# Fitting a nanobody to an AlpA family phage regulatory protein

The surface this nanobody covers is mostly one helix near the C-terminus of an AlpA family phage regulatory protein from Pseudomonadota, together with the tail beyond it. Along that helix, charged and polar side chains mingle with hydrophobic ones.

Target sequence: MSQQPSPIRLLRRPAVETIVGLKRSALYKMVADGRFPKPISLSDGKNPPVAWLEHEVMAFVEQRIARRDLAGPQ

Starting nanobody: EVQLVESGGGLVQAGGSLRLSCAASGFTVSRNLMGWYRQAPGKQRVVVASILSDGETNYPDSVKGRFTISRDNAKNTVYLQMNSLKPEDTAVYYCAKRSFSGGMSYHWGQGTQVTVSS

Here is the predicted structure of the unmutated complex.
Amino acid sequence: MSQQPSPIRLLRRPAVETIVGLKRSALYKMVADGRFPKPISLSDGKNPPVAWLEHEVMAFVEQRIARRDLAGPQ
Amino acid sequence: EVQLVESGGGLVQAGGSLRLSCAASGFTVSRNLMGWYRQAPGKQRVVVASILSDGETNYPDSVKGRFTISRDNAKNTVYLQMNSLKPEDTAVYYCAKRSFSGGMSYHWGQGTQVTVSS
Repeated sequence: MSQQPSPIRLLRRPAVETIVGLKRSALYKMVADGRFPKPISLSDGKNPPVAWLEHEVMAFVEQRIARRDLAGPQ
Repeated sequence: EVQLVESGGGLVQAGGSLRLSCAASGFTVSRNLMGWYRQAPGKQRVVVASILSDGETNYPDSVKGRFTISRDNAKNTVYLQMNSLKPEDTAVYYCAKRSFSGGMSYHWGQGTQVTVSS
């Protein structure tokens, strides 16, 4: 099997909300608190559109699952 | 098809060591949350080690410092090194993959028995 680099994938806010189960205001509060990864800007200028790196969103989910698993039986 | 095959269990005296292996197929271990779990007779299955896709590891206090999870990406295999074993570590040990598609379910192996005698 060949080793191939995984493509970097970007997620816009509605997809992130669906994945993590948080609405816009709660999501951005967690970003501001440093509890969720910051998005990147997709363009230059005032008020650029933003997106999140998929692997950073998935790492957040994995850490929450791992924390839950430590708290009790499976 | 996802498959996980545990091996390396056995009978060992207290204070001894064992290394468990989990050979995986149908997915890439380094891209997934992987874990070792154990189930003692009459008890529920609990996590004893996890390794996240980014390589971060987690352990409950009961095994921290004694158990180490690792992976060999070339062999698509996850390991559990168990040192300073105690009789309370006696259990069936399972390797697991956490699925993100279709729901938050586990893929389990058949398990391997570890018995620690005093």

All structures here are computer models, and every effect on binding is predicted from them rather than measured. Each mutant is built on and compared with the parent sequence, the best design so far. Numbering is sequential along each chain, and residues belong to the binder unless marked as the target's.

## Mutant 1: D54→N and Y106→R

D54 in CDR2 has no lasting contact, while Y106 in CDR3 hydrogen-bonds to target D69 and Q74. What happens with asparagine and arginine in their places?

Prediction: The pair is predicted to stabilize the complex, and this mutant becomes the parent sequence. N54 rests against target A59, and R106 forms a salt bridge with target D69 while bonding to and packing against target Q74. Framework Y37 loses its hydrogen bond to target D69. Both mutations make the binder more positive, which may suit the helix's acidic residues.

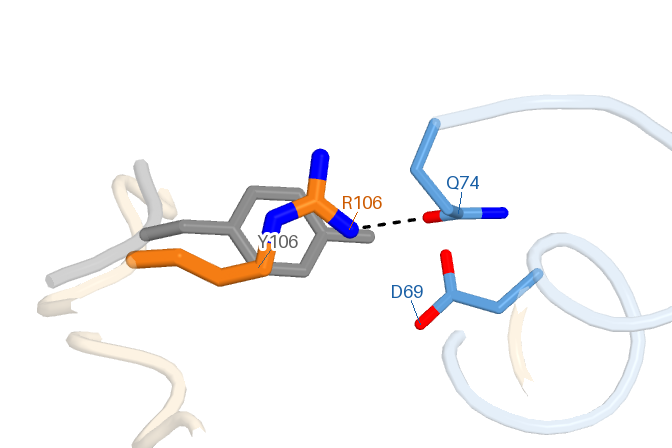
Y106→R beside target D69 and Q74, with the old side chain gray, the new one orange and target residues blue. Here and below, any dashes link polar atoms that lie close in one sampled model; the text counts only contacts that most of the models share.

## Mutant 2: F100→L

F100 in CDR3 lies across target M58, V61, E62 and I65. How does the smaller leucine compare?

Prediction: Computed stability is about the same, so the parent sequence stays. L100 reaches only target M58 and E62, suggesting that the ring's wider coverage is dispensable.

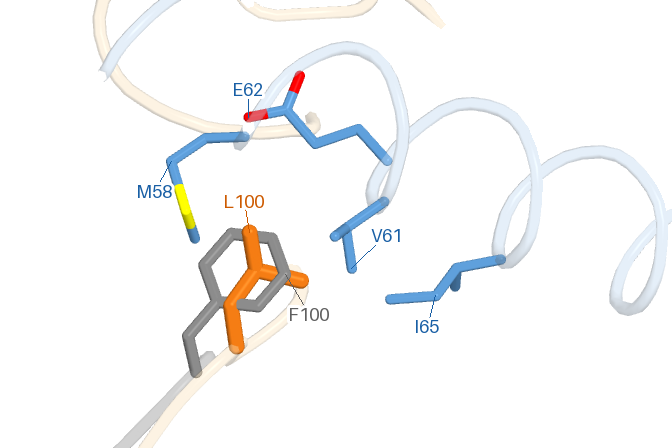
F100→L with target M58, V61, E62 and I65.

## Mutant 3: M104→Y

M104 in CDR3 leans on target I65. What does tyrosine do here?

Prediction: There is no clear predicted gain or loss, and methionine stays. Y104 finds no lasting partner, while Y37 regains its hydrogen bond to target D69, perhaps in compensation.

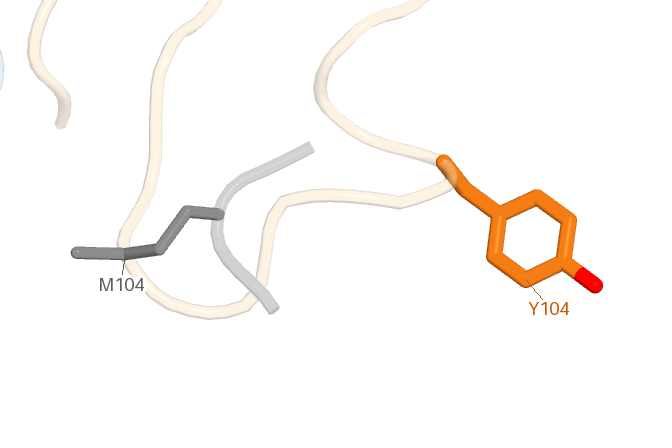
M104→Y, with the old binder laid onto the new pose.

## Mutant 4: E56→N and R106→L

E56 in CDR2 hydrogen-bonds to target Q63, and R106 engages target D69 and Q74. What if both become uncharged?

Prediction: Modelled stability holds level, and neither mutation is kept. N56 loses steady contact and L106 only grazes target Q74. A new hydrogen bond from R98 to target Q74 may offset the missing bonds.

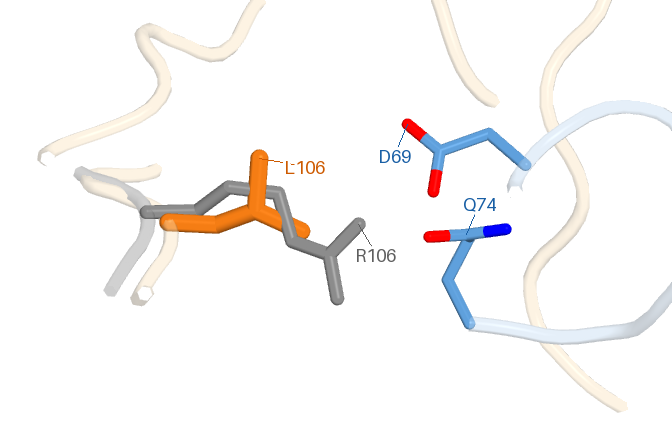
R106→L near target D69 and Q74.

## Mutant 5: N32→H

N32 in CDR1 just brushes target E62. Does histidine change the picture?

Prediction: The mutation is predicted to be neutral and is set aside. H32 is equally marginal against target E62, so the position probably contributes little directly.

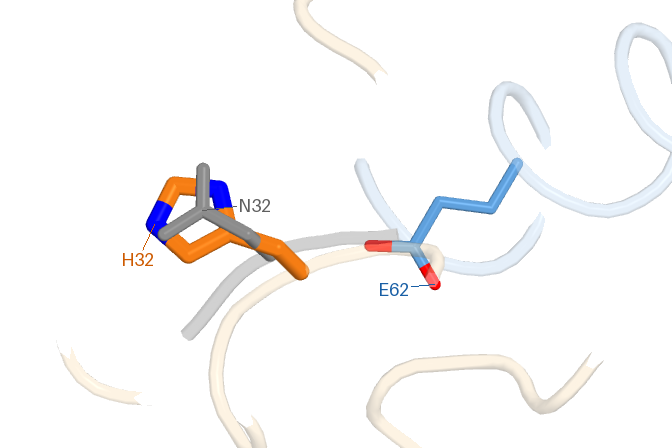
N32→H beside target E62.

## Mutant 6: N58→Q

In the parent sequence, N58 in CDR2 hydrogen-bonds to target Q63. What follows from lengthening it by one carbon?

Prediction: The complex is expected to be about as stable, so asparagine remains. Q58 rests on target A66 instead, apparently an even trade.

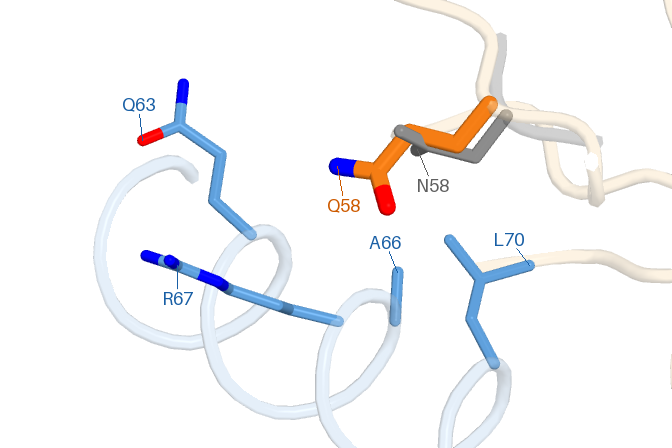
N58→Q with target Q63, A66, R67 and L70.

## Mutant 7: R31→K

R31 in CDR1 hydrogen-bonds to target S6, near the N-terminus. How does lysine fare?

Prediction: Computed stability hardly moves, and arginine stays. K31 keeps the positive charge and the bond to target S6, which likely makes the two interchangeable.

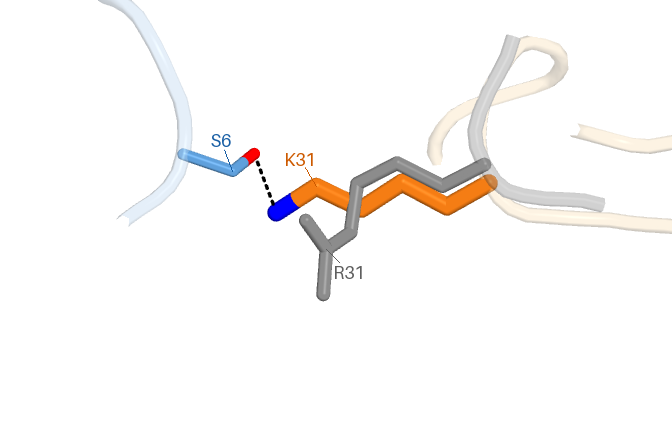
R31→K beside target S6.

## Mutant 8: L33→H

L33 in CDR1 sits against target E62 and I65. What is the effect of a histidine ring here?

Prediction: This is a large predicted loss, and leucine is retained. The mutant cannot be placed reliably on the target, so its contacts are unknown. A flat, polar ring may be a poor match for the hydrocarbon surface that leucine covers.

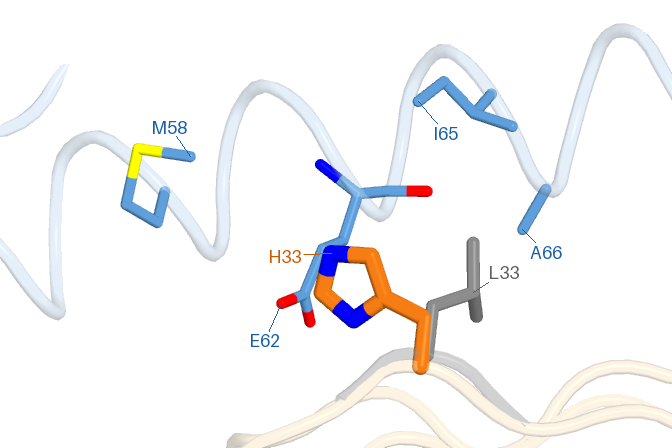
L33→H laid onto the parent's pose, with target M58, E62, I65 and A66.

## Mutant 9: N58→L and R106→Y

N58 bonds to target Q63, and R106 to target D69 and Q74. What comes of introducing leucine while restoring tyrosine?

Prediction: Together they leave predicted stability much as it is, and neither is adopted. L58 covers target A66, R67 and L70, Y106 lies against target Q74, and framework V47 gains a backbone hydrogen bond to that same residue. These contacts may balance the lost polar interactions.

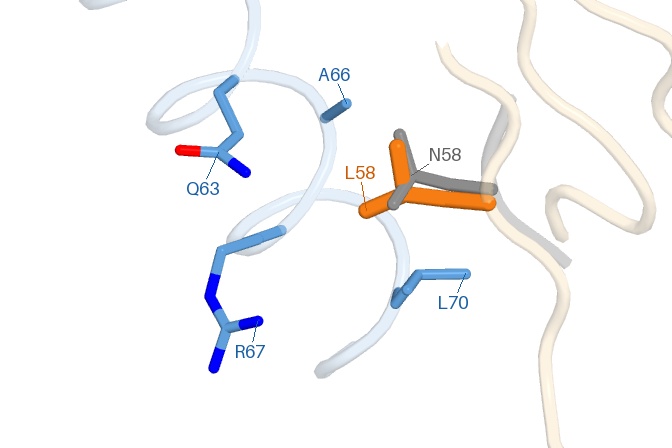
N58→L with target Q63, A66, R67 and L70.

## Mutant 10: L52→F and R98→G

L52 in CDR2 nestles against target E62 and Q63. R98 in CDR3 touches target I65 and forms a salt bridge with target D69, close to the positive target R68. What if the first grows and the second loses its side chain?

Prediction: The combination is predicted to destabilize the complex greatly and is dropped. No dependable binding pose emerges. Phenylalanine might crowd the helix or glycine might loosen CDR3, but their effects cannot be separated.

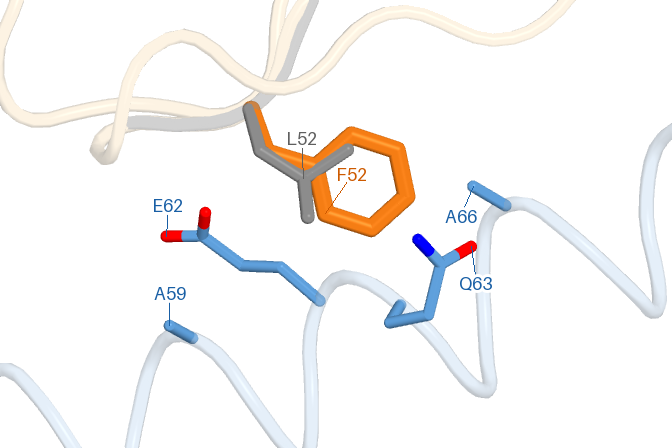
L52→F laid onto the parent's pose, with target A59, E62, Q63 and A66.

## Mutant 11: N58→M and F100→L

Binder N58 bonds to target Q63, while F100 covers the target's own M58, V61, E62 and I65. How do methionine and leucine perform together?

Prediction: They bring a predicted gain, and both enter the parent sequence. Binder M58 stretches over target Q63, A66, R67 and L70, while L100 touches target E62. Because F100→L alone is neutral in mutant 2, the flexible, nonpolar methionine is the likelier contributor, though the two could cooperate.

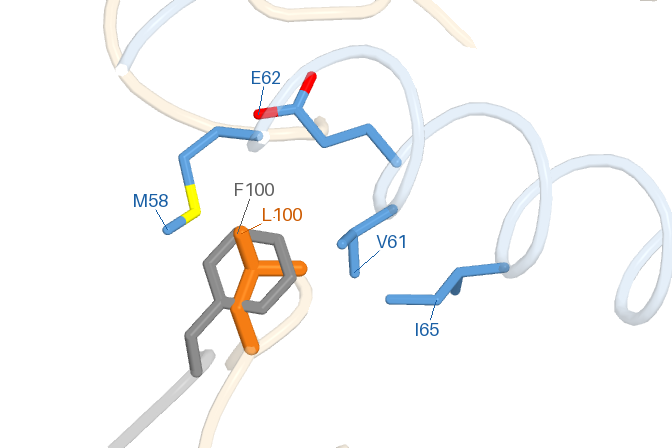
F100→L with target M58, V61, E62 and I65.

## Mutant 12: S50→G and L52→G

S50 in CDR2 skims target A66, and L52 meets target E62 and Q63. What happens with glycine at both?

Prediction: A large predicted loss leaves the parent sequence in place. The modelled pose is too uncertain to read. Removing the side chains plausibly leaves a gap against the helix and makes CDR2 more flexible.

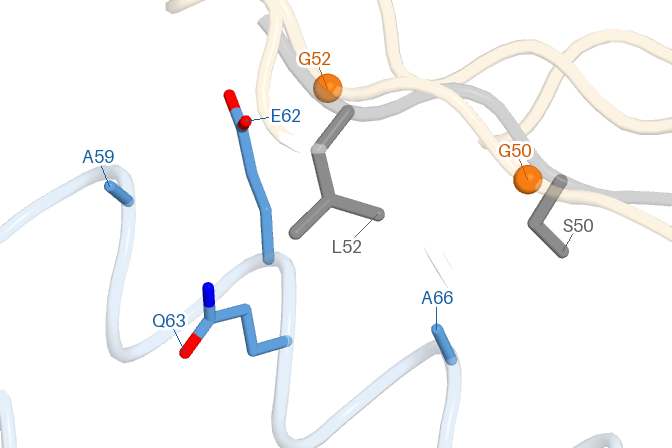
S50→G and L52→G with target A59, E62, Q63 and A66.

## Mutant 13: L52→N and E56→D

L52 contacts target E62 and Q63, and E56 hydrogen-bonds to the latter. How do a polar asparagine and a shorter acid compare?

Prediction: They are predicted to destabilize the complex and are not kept. N52 touches only target E62, D56 scarcely reaches target Q63, and framework V46 loses contact with target P73. A looser hold on target Q63, through either mutation, may be responsible.

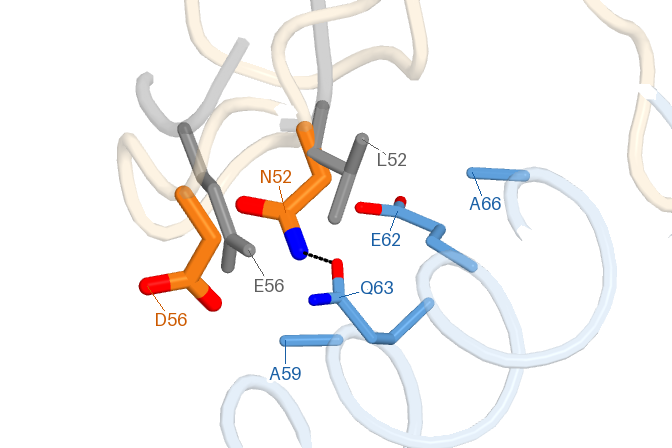
L52→N and E56→D with target A59, E62, Q63 and A66.

## Mutant 14: R98→T

R98 touches target I65 and pairs with target D69, but also lies near target R68. What does a small, neutral threonine do?

Prediction: Threonine is predicted to stabilize the complex and joins the parent sequence. T98 still touches target I65, and L100 gains contact with target V61, although R106 packs less against target Q74. Relief from repulsion by target R68 probably outweighs the lost salt bridge, especially as R106 still pairs with target D69.

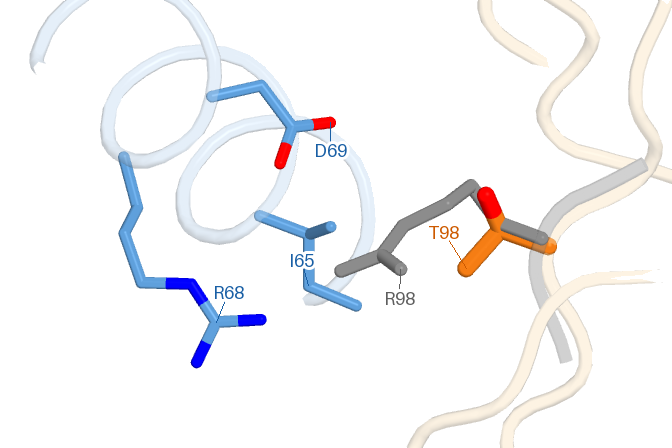
R98→T with target I65, R68 and D69.

## Mutant 15: M58→H and T98→D

Binder M58 spans target Q63, A66, R67 and L70, and T98 meets target I65. What follows from histidine and aspartate?

Prediction: The predicted loss is large, so both are discarded. H58 retains only target A66, and D98 puts negative charge beside target D69. E56 gains packing against target Q63, but R106 now lies near target R68. Reduced coverage and charge repulsion may both contribute.

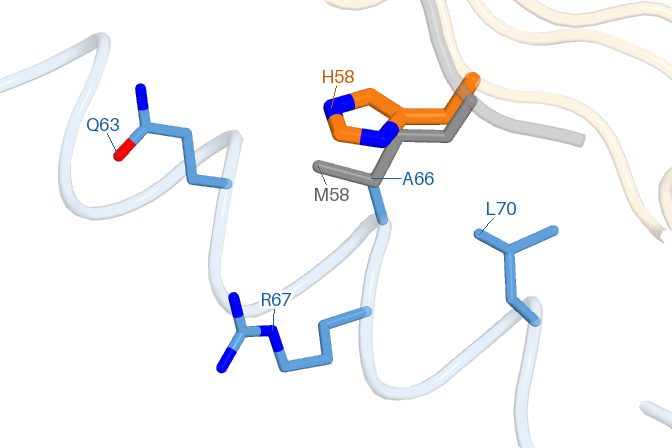
Binder M58→H with target Q63, A66, R67 and L70.

## Mutant 16: L33→F and S53→P

L33 rests on target E62 and I65, while S53 in CDR2 hydrogen-bonds to target E62 through backbone and side chain. How does the interface respond to phenylalanine and proline?

Prediction: This mutant is predicted to destabilize the complex severely and goes no further. F33 adds contact with target A66, but P53 merely touches target E62. The pose shifts, parting N54 from target A59, and Y37 and R45 from target Q74. Proline cannot donate serine's hydrogen bonds, and phenylalanine's bulk may also displace the binder.

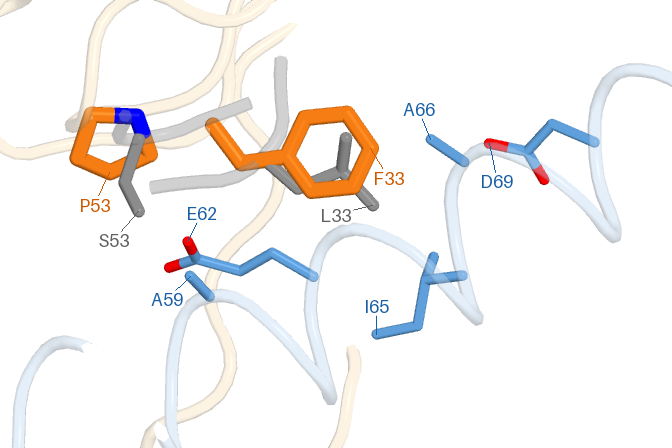
L33→F and S53→P with target A59, E62, I65, A66 and D69.

## Mutant 17: S53→Y

S53 offers its small hydroxyl side chain and its backbone to target E62. What about tyrosine, which also carries a hydroxyl?

Prediction: This single mutation gives a large predicted loss, and serine stays. Y53 keeps the backbone bond and reaches target H55, but the side-chain bond to target E62 disappears. The hydroxyl probably needs to sit close to the backbone.

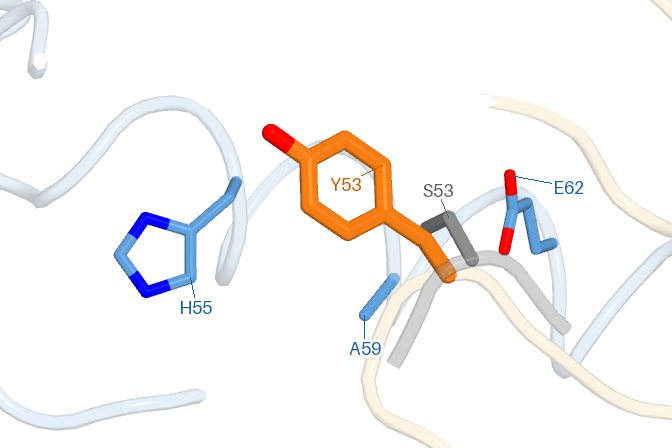
S53→Y with target H55, A59 and E62.

## Mutant 18: L52→I and R106→N

L52 lies against target E62 and Q63, while R106 bonds to target D69 and Q74. Where do isoleucine and asparagine lead?

Prediction: The result is a predicted loss, and the parent sequence stands. I52 keeps leucine's contacts and adds target A59, but N106 has no regular partner. Y37 and R45 release target Q74, and binder M58 leaves target R67. Poorer anchoring of the tail may explain this, though neither mutation is tested alone.

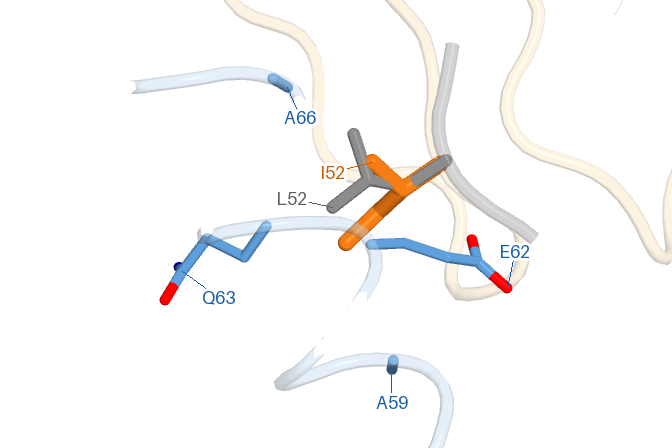
L52→I with target A59, E62, Q63 and A66.

## Mutant 19: E56→A and M58→G

E56 bonds to target Q63, and binder M58 covers target Q63, A66, R67 and L70. What happens when both shrink?

Prediction: The pair is predicted to destabilize the complex sharply and is rejected. A56 loses steady contact, and G58 hardly meets target L70. Y37, R45 and R106 also lose their interactions with target Q74, suggesting that contacts on the helix help position the binder against the tail.

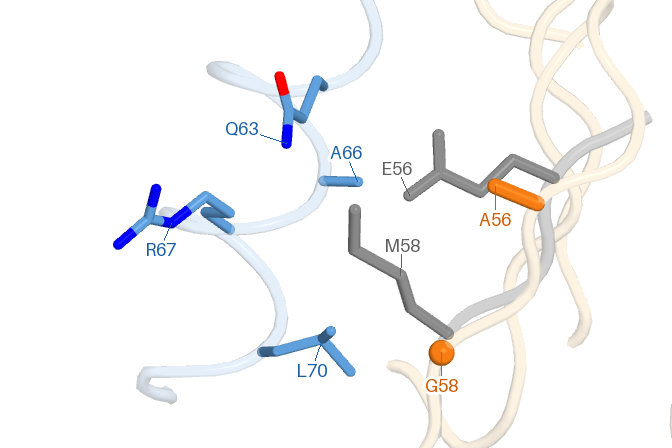
Binder E56→A and M58→G with target Q63, A66, R67 and L70.

## What this target wants from a binder

The best design is mutant 14, carrying D54→N, N58→M, R98→T, F100→L and Y106→R. It shows a large predicted gain over the start, with an interface modelled at moderate confidence.

Final sequence: EVQLVESGGGLVQAGGSLRLSCAASGFTVSRNLMGWYRQAPGKQRVVVASILSNGETMYPDSVKGRFTISRDNAKNTVYLQMNSLKPEDTAVYYCAKTSLSGGMSRHWGQGTQVTVSS

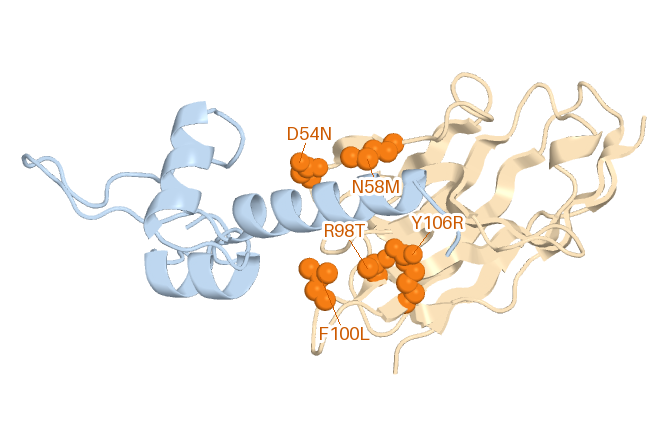
The final complex, with the target pale blue, the binder pale orange and side chains that differ from the start as orange spheres.

Around target E62, Q63 and I65, the predictions favor leucines at binder positions 33 and 52, with serine at 53 to hydrogen-bond to target E62. Every mutant that alters one of these is a predicted loss, although only positions 33 and 53 are changed alone.

Farther along the helix, they favor a long, nonpolar side chain at binder position 58, reaching from target Q63 to L70, and a small, neutral one at 98, near target R68 and D69. Arginine at 106 complements target D69 and Q74, though some paired replacements are tolerated, while framework residues cradle the tail. Binder positions 31, 32, 100 and 104 accept the substitutions tried.

The predictions favor avoiding histidine at binder position 33 and tyrosine at 53. Less certainly, because the evidence comes from paired mutations, they also argue against proline at 53, glycine at 52 or 58, and an acid at 98 beside target D69.